Designing a nanobody against ribonuclease VapC

The site on this alphaproteobacterial VapC posed a problem of mixed chemistry. Its helices presented leucines and valines beside glutamates and an arginine, with an aspartate in an adjoining loop, so a binder had to accommodate oily surface and charge at close quarters.

Target sequence: MTSVVFDASAVLALVRDEPGADKVAPHVGRAAISAVNLQEVVKELLLSGLDEPTTRELLDELRLDVRAHDVAAAYAAAALHAQTRQYGRGLGDRSCLALAMQLGVPALTADREWKKVRVKNLKLEHIR

Starting nanobody: QVQLVESGGGLVQAGGSLRLSCAASGITFRLNIFAWYRQDPGKQRALVARISPDPSQRYDDSVKGRFTISRDNAKNTVHLQMNSLKPEDTAVYYCNAKDLLLGINYWGQGTQVTVSS

Modelled complex:
Amino acid sequence: MTSVVFDASAVLALVRDEPGADKVAPHVGRAAISAVNLQEVVKELLLSGLDEPTTRELLDELRLDVRAHDVAAAYAAAALHAQTRQYGRGLGDRSCLALAMQLGVPALTADREWKKVRVKNLKLEHIR
Amino acid sequence: QVQLVESGGGLVQAGGSLRLSCAASGITFRLNIFAWYRQDPGKQRALVARISPDPSQRYDDSVKGRFTISRDNAKNTVHLQMNSLKPEDTAVYYCNAKDLLLGINYWGQGTQVTVSS
Repeated sequence: MTSVVFDASAVLALVRDEPGADKVAPHVGRAAISAVNLQEVVKELLLSGLDEPTTRELLDELRLDVRAHDVAAAYAAAALHAQTRQYGRGLGDRSCLALAMQLGVPALTADREWKKVRVKNLKLEHIR
Repeated sequence: QVQLVESGGGLVQAGGSLRLSCAASGITFRLNIFAWYRQDPGKQRALVARISPDPSQRYDDSVKGRFTISRDNAKNTVHLQMNSLKPEDTAVYYCNAKDLLLGINYWGQGTQVTVSS
């Protein structure tokens, strides 16, 4: 049963043991992630020097519920634009938030710029 | 059950090199941060080097450029290559694994490194 949605920063904080990793770890096996945010995680791991097979093996251990960014997700994320445009957030951030709202669970993030975000019916949990 | 077994310690002259190895079993190797700590008599263990799964590395300033930590996911081993050794590097060196999911730290029994003048 999904308890949270991870953005990319939460996953990276966990695998790098950054401040707040201890708040991400309890959700492993019970977290969803948008495929858009998964792309960001994979990119960062490849840039850090992992090859693709090793990256897949590492992320498989996290048992992420990866959700496609389909037509419904695209419309849901676009609908957040008016409420979030003043924060300068990109496609991935809105995809994460839209998924969290769709599932009725919090979005977990290490991104401090989200501390000021106010969106109706959205829960944000900051790991640091 | 988790075991971390260090090897490669010993006596070496200043300027020499040693390669420490840590064999890990009973853990999910990919989801652990590995580190080497060292302990001088009468002092607390101090971080020497650590390596994360991605595999970013961090070093104590006193060993930067001389020591290199590495991990081999296929063999479940962690290494510390210690070059240009100094008498002040003399210590017991411990392998440490931190399980990222459980938050538990595991420790080896330590291996003595002695650097003579």

All structures and binding effects described here were computed, and none was measured in a laboratory. Residues are numbered sequentially along each chain, without an antibody numbering scheme. Every edit was made to the nanobody, on the best version so far, called the working design.

1. R30I replaced a CDR1 arginine that lay against the target's E57 and formed a salt bridge with it. The variant was predicted to associate far more readily than the starting nanobody and became the working design. Isoleucine kept touching E57 and also reached the target's L58, suggesting that covering this leucine was worth more than the charge pair.

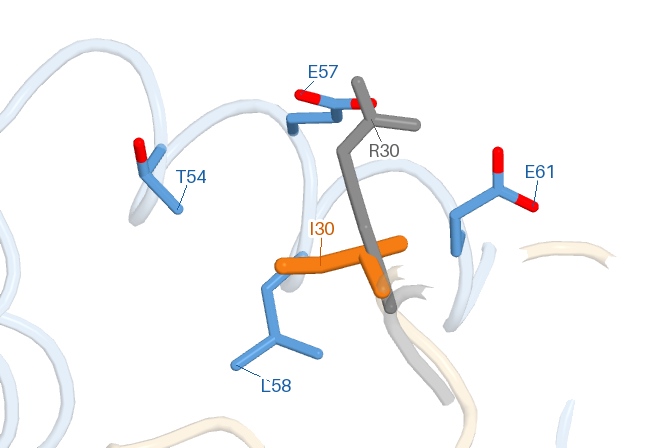
R30I near T54, E57, L58 and E61, with the old side chain gray, the new one orange and target residues blue. In every panel, a dashed line is a polar contact in that particular model; only those that persist from model to model count as bonds in the text.

2. P53L changed a CDR2 proline resting on the target's L58. Predicted affinity declined, and proline stayed. Leucine still met L58 and added both packing and a backbone hydrogen bond with the target's V15, so the contacts did not explain the decline. Proline's rigidity may have mattered more.

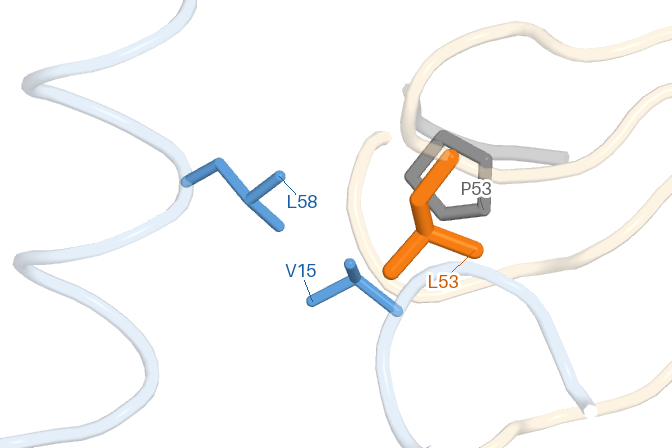
P53L beside the target's V15 and L58.

3. I30H exchanged the CDR1 isoleucine touching the target's E57 and L58. The target was expected to find this a much looser partner, and isoleucine was retained. Histidine, like the original arginine, reached E57 but missed L58, and binder T28 lost the target's E61. Nonpolar contact with L58 again appeared important.

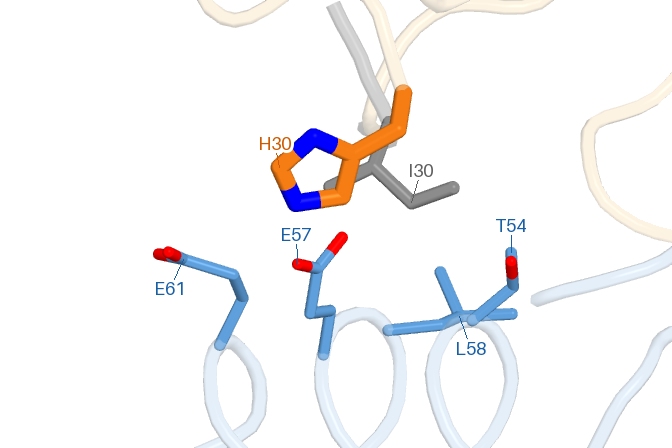
I30H among the target's T54, E57, L58 and E61.

4. S52D and P53W altered neighboring CDR2 residues that touched the target's R16 and L58, respectively. The variant behaved in the model as a severely compromised binder and was dropped. It could not be placed reliably on the target, leaving the new contacts unknown and the blame undivided.

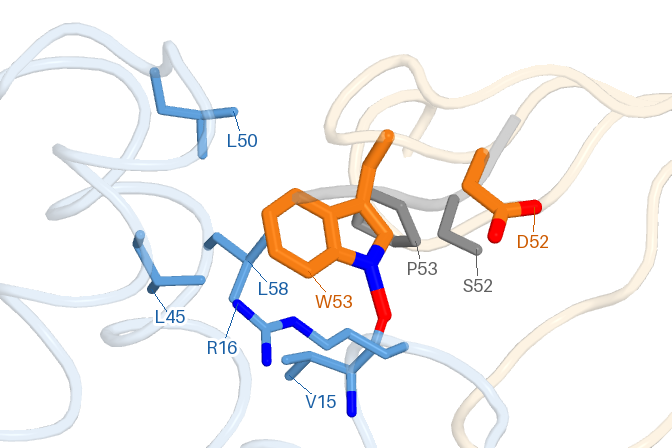
S52D and P53W near the target's V15, R16 and L58.

5. L31I and L101I changed a CDR1 leucine lying on the target's E61 and a CDR3 leucine lying on its V28. With both introduced, predicted binding improved, and the pair entered the working design. I31 only grazed the target's L58 and L62, while I101 held V28. Binder L100 gained packing on the target's D17 as R50 lost it. Branching nearer the backbone may have settled the loops, but neither edit was tested alone.

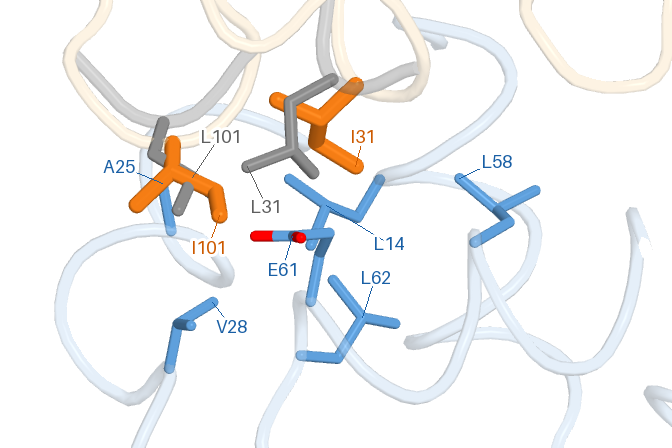
L31I and L101I with the target's V28, L58, E61 and L62.

6. I33Y and P53Q replaced a CDR1 isoleucine against the target's D17 and the CDR2 proline against its L58. The variant was predicted to associate far less readily than the working design and was set aside. No trustworthy binding geometry emerged. Crowding by tyrosine or loss of the proline could have been responsible.

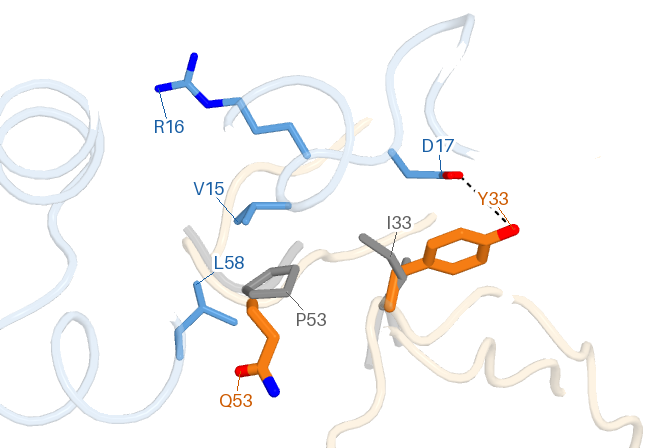
I33Y and P53Q near the target's V15, R16, D17 and L58.

7. I33V removed one carbon from the CDR1 side chain touching the target's D17. Computed affinity improved, and valine was carried forward. It still touched D17, so the contacts offered no clear explanation. Perhaps the smaller group fitted more comfortably beside an aspartate that also paired with binder R50 and K98.

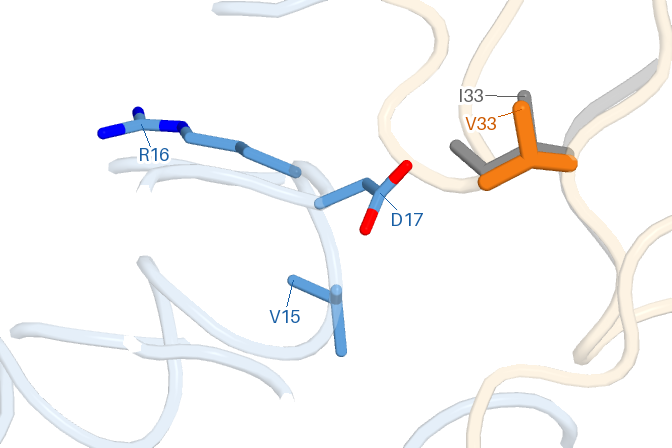
I33V beside the target's V15, R16 and D17.

8. P55G removed a CDR2 proline that sat against the target's S48 and L50. The target was expected to find this an essentially unchanged partner, and the working design kept proline. Glycine made no persistent contact, suggesting that this part of the interface contributed little.

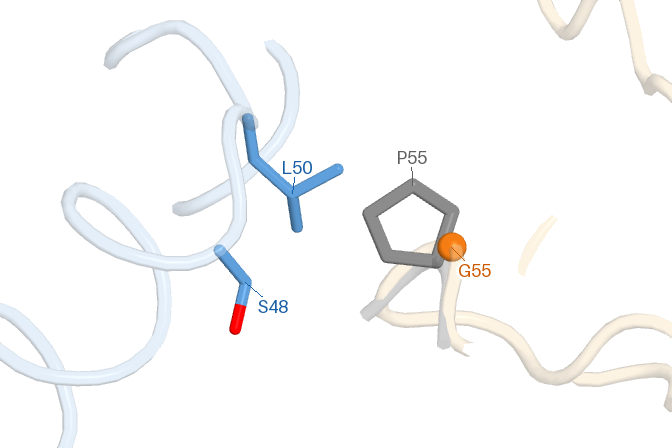
P55G beside the target's S48 and L50.

9. S52W enlarged a CDR2 serine that touched the target's R16 and hydrogen-bonded to its backbone. The variant behaved as a compromised binder in the prediction and was not kept. Tryptophan preserved both interactions, but binder R50 lost its salt bridge to the target's D17, and binder D54 shifted its packing from R16 to S48. The large ring probably disturbed its neighbors.

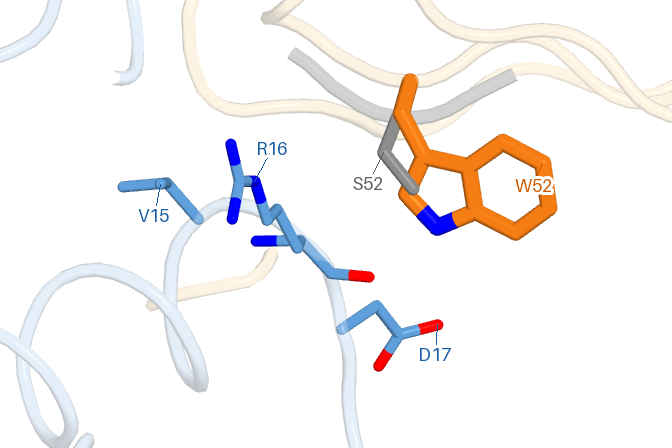
S52W next to the target's V15, R16 and D17.

10. P53G took away the CDR2 proline ring lying on the target's L58. Modelled binding weakened, so proline remained. Glycine lost L58 and merely brushed the target's V15 and L50. Since the larger leucine had also fared worse, the position seemed to suit proline's combination of modest size and a restrained backbone.

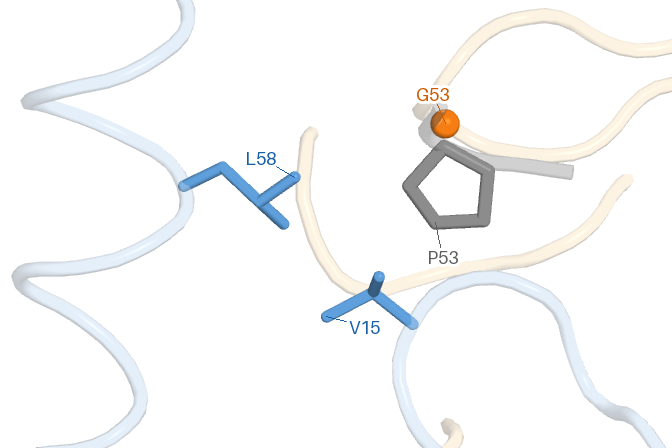
P53G near the target's V15 and L58.

11. S52G and L100G stripped the CDR2 serine bound to the target's R16 and the CDR3 leucine covering its L14, V15 and D17. The variant was predicted to associate far less readily and was discarded. G52 had no lasting contact, G100 just skimmed the target's L14 and A25, and binder D54 stopped packing on R16. Lost contacts and looser loops were plausible causes, though the edits could not be separated.

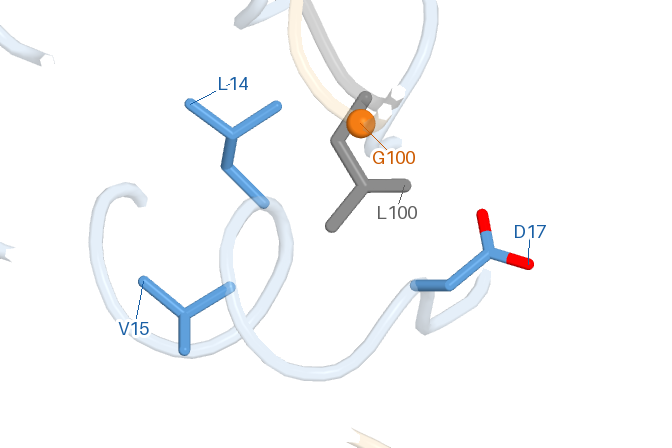
L100G with the target's L14, V15 and D17.

12. I101Y put an aromatic ring in place of the CDR3 isoleucine on the target's V28. Predicted affinity fell sharply, and isoleucine stayed. Tyrosine kept V28 and reached the target's R63, even hydrogen-bonding to it. These additions did not account for the result, but the ring may have fitted poorly in a space suited to a compact side chain.

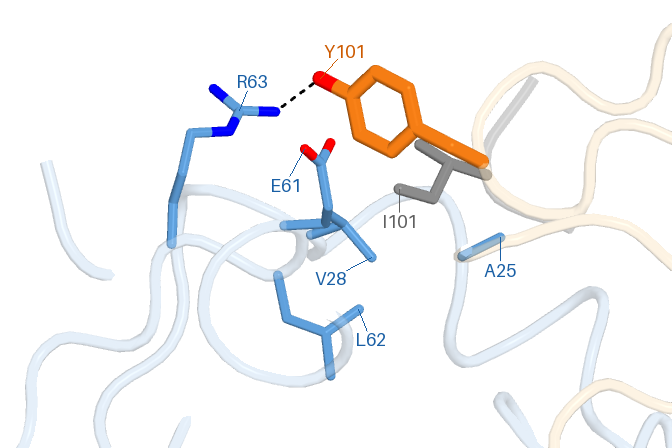
I101Y among the target's A25, V28, L62 and R63.

13. L100K introduced a positive charge where the CDR3 leucine touched the target's L14, V15 and D17. The target was expected to find this a far looser partner, and the edit was dropped. Lysine formed a salt bridge with D17, but binder K98 lost its own, and L14 and V15 were no longer contacted at this position. The edit apparently traded one charge pair for another while bringing charge beside a nonpolar patch.

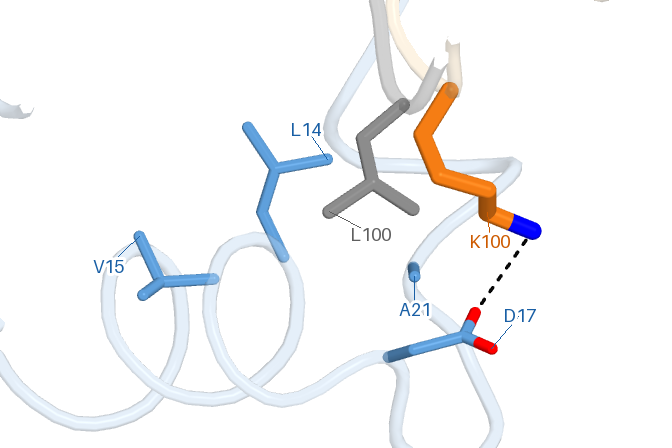
L100K beside the target's L14, V15 and D17.

14. S52F and I101E replaced the CDR2 serine at the target's R16 and the CDR3 isoleucine at its V28. The variant behaved as a badly compromised binder in the calculation and was abandoned. Its placement was too uncertain to yield contacts. Bulk at 52 or charge at 101 might each have hurt.

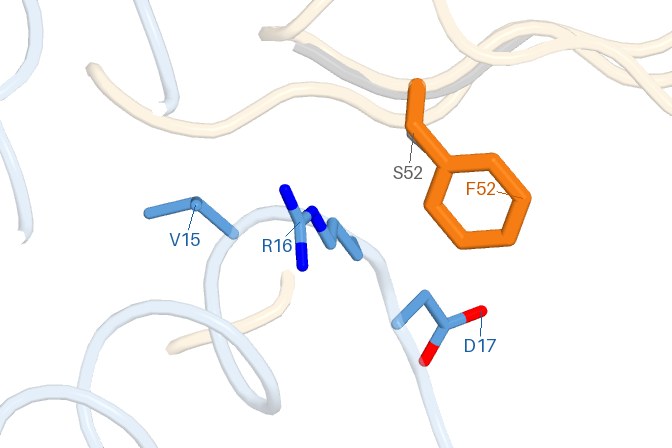
S52F near the target's V15, R16 and D17, with the variant laid onto the earlier design's pose.

15. P55N and L100A changed the CDR2 proline on the target's S48 and L50 and the CDR3 leucine on its L14, V15 and D17. Predicted binding was left essentially unchanged, and the working design stood. N55 kept L50, while A100 made only glancing contact with the target's L14 and A25. Binder P53 and D54 newly met the target's V15, D54 through a backbone hydrogen bond as well, which may have compensated for the missing leucine.

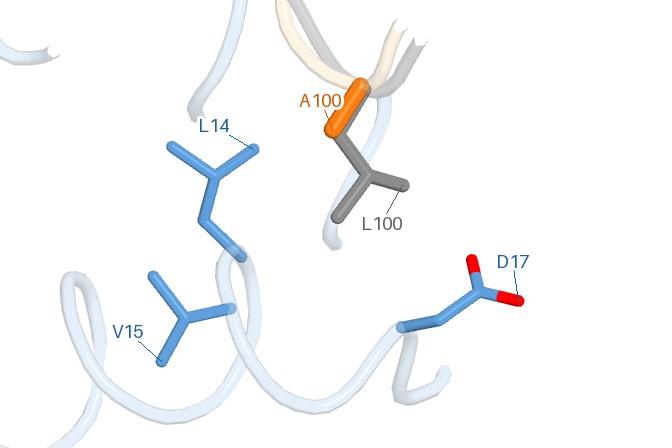
L100A near the target's L14, V15 and D17.

16. I101M substituted an unbranched side chain for the CDR3 isoleucine against the target's V28. The variant was predicted to associate less readily and was not adopted. Methionine still touched V28, so no lost contact explained it. Together with the tyrosine result, this suggested a preference for a compact, branched shape.

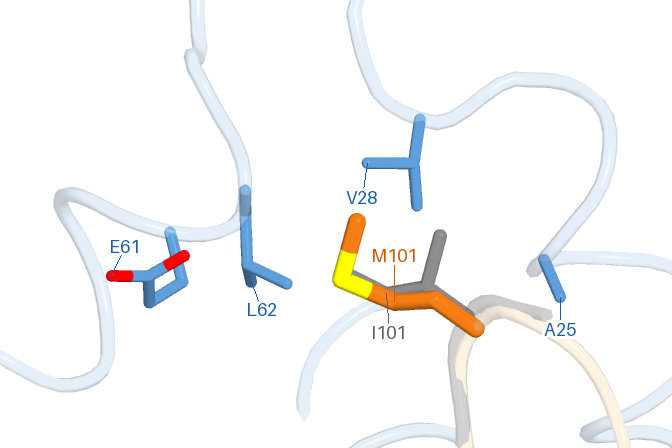
I101M among the target's A25, V28, E61 and L62.

The best design overall carried R30I, L31I, I33V and L101I. Its interface was modelled with confidence, and it was predicted to bind far better than the starting nanobody.

Final sequence: QVQLVESGGGLVQAGGSLRLSCAASGITFIINVFAWYRQDPGKQRALVARISPDPSQRYDDSVKGRFTISRDNAKNTVHLQMNSLKPEDTAVYYCNAKDLILGINYWGQGTQVTVSS

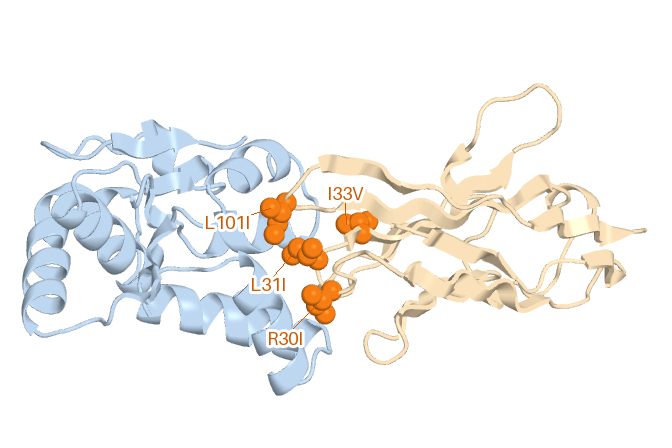
The final complex, with the target pale blue, the binder pale orange and side chains that differ from the start as orange spheres.

The predictions favored compact nonpolar side chains on the binder: isoleucine at 30 and proline at 53 against the target's L58, isoleucine at 101 against V28, and valine at 33 beside D17. Isoleucine at 31 was supported only together with the edit at 101. Leucine at 100 covered the target's L14 and V15, although alanine was tolerated alongside P55N, and position 55 itself seemed permissive.

The favored design also kept a polar network, with binder R50 and K98 paired to the target's D17, and D54 and a small serine at 52 engaging its R16. The predictions argued against arginine or histidine at 30, tryptophan at 52, replacing proline at 53, lysine at 100, and tyrosine or methionine at 101. An added hydrogen bond or salt bridge did not make up for a side chain that appeared to suit its surroundings poorly.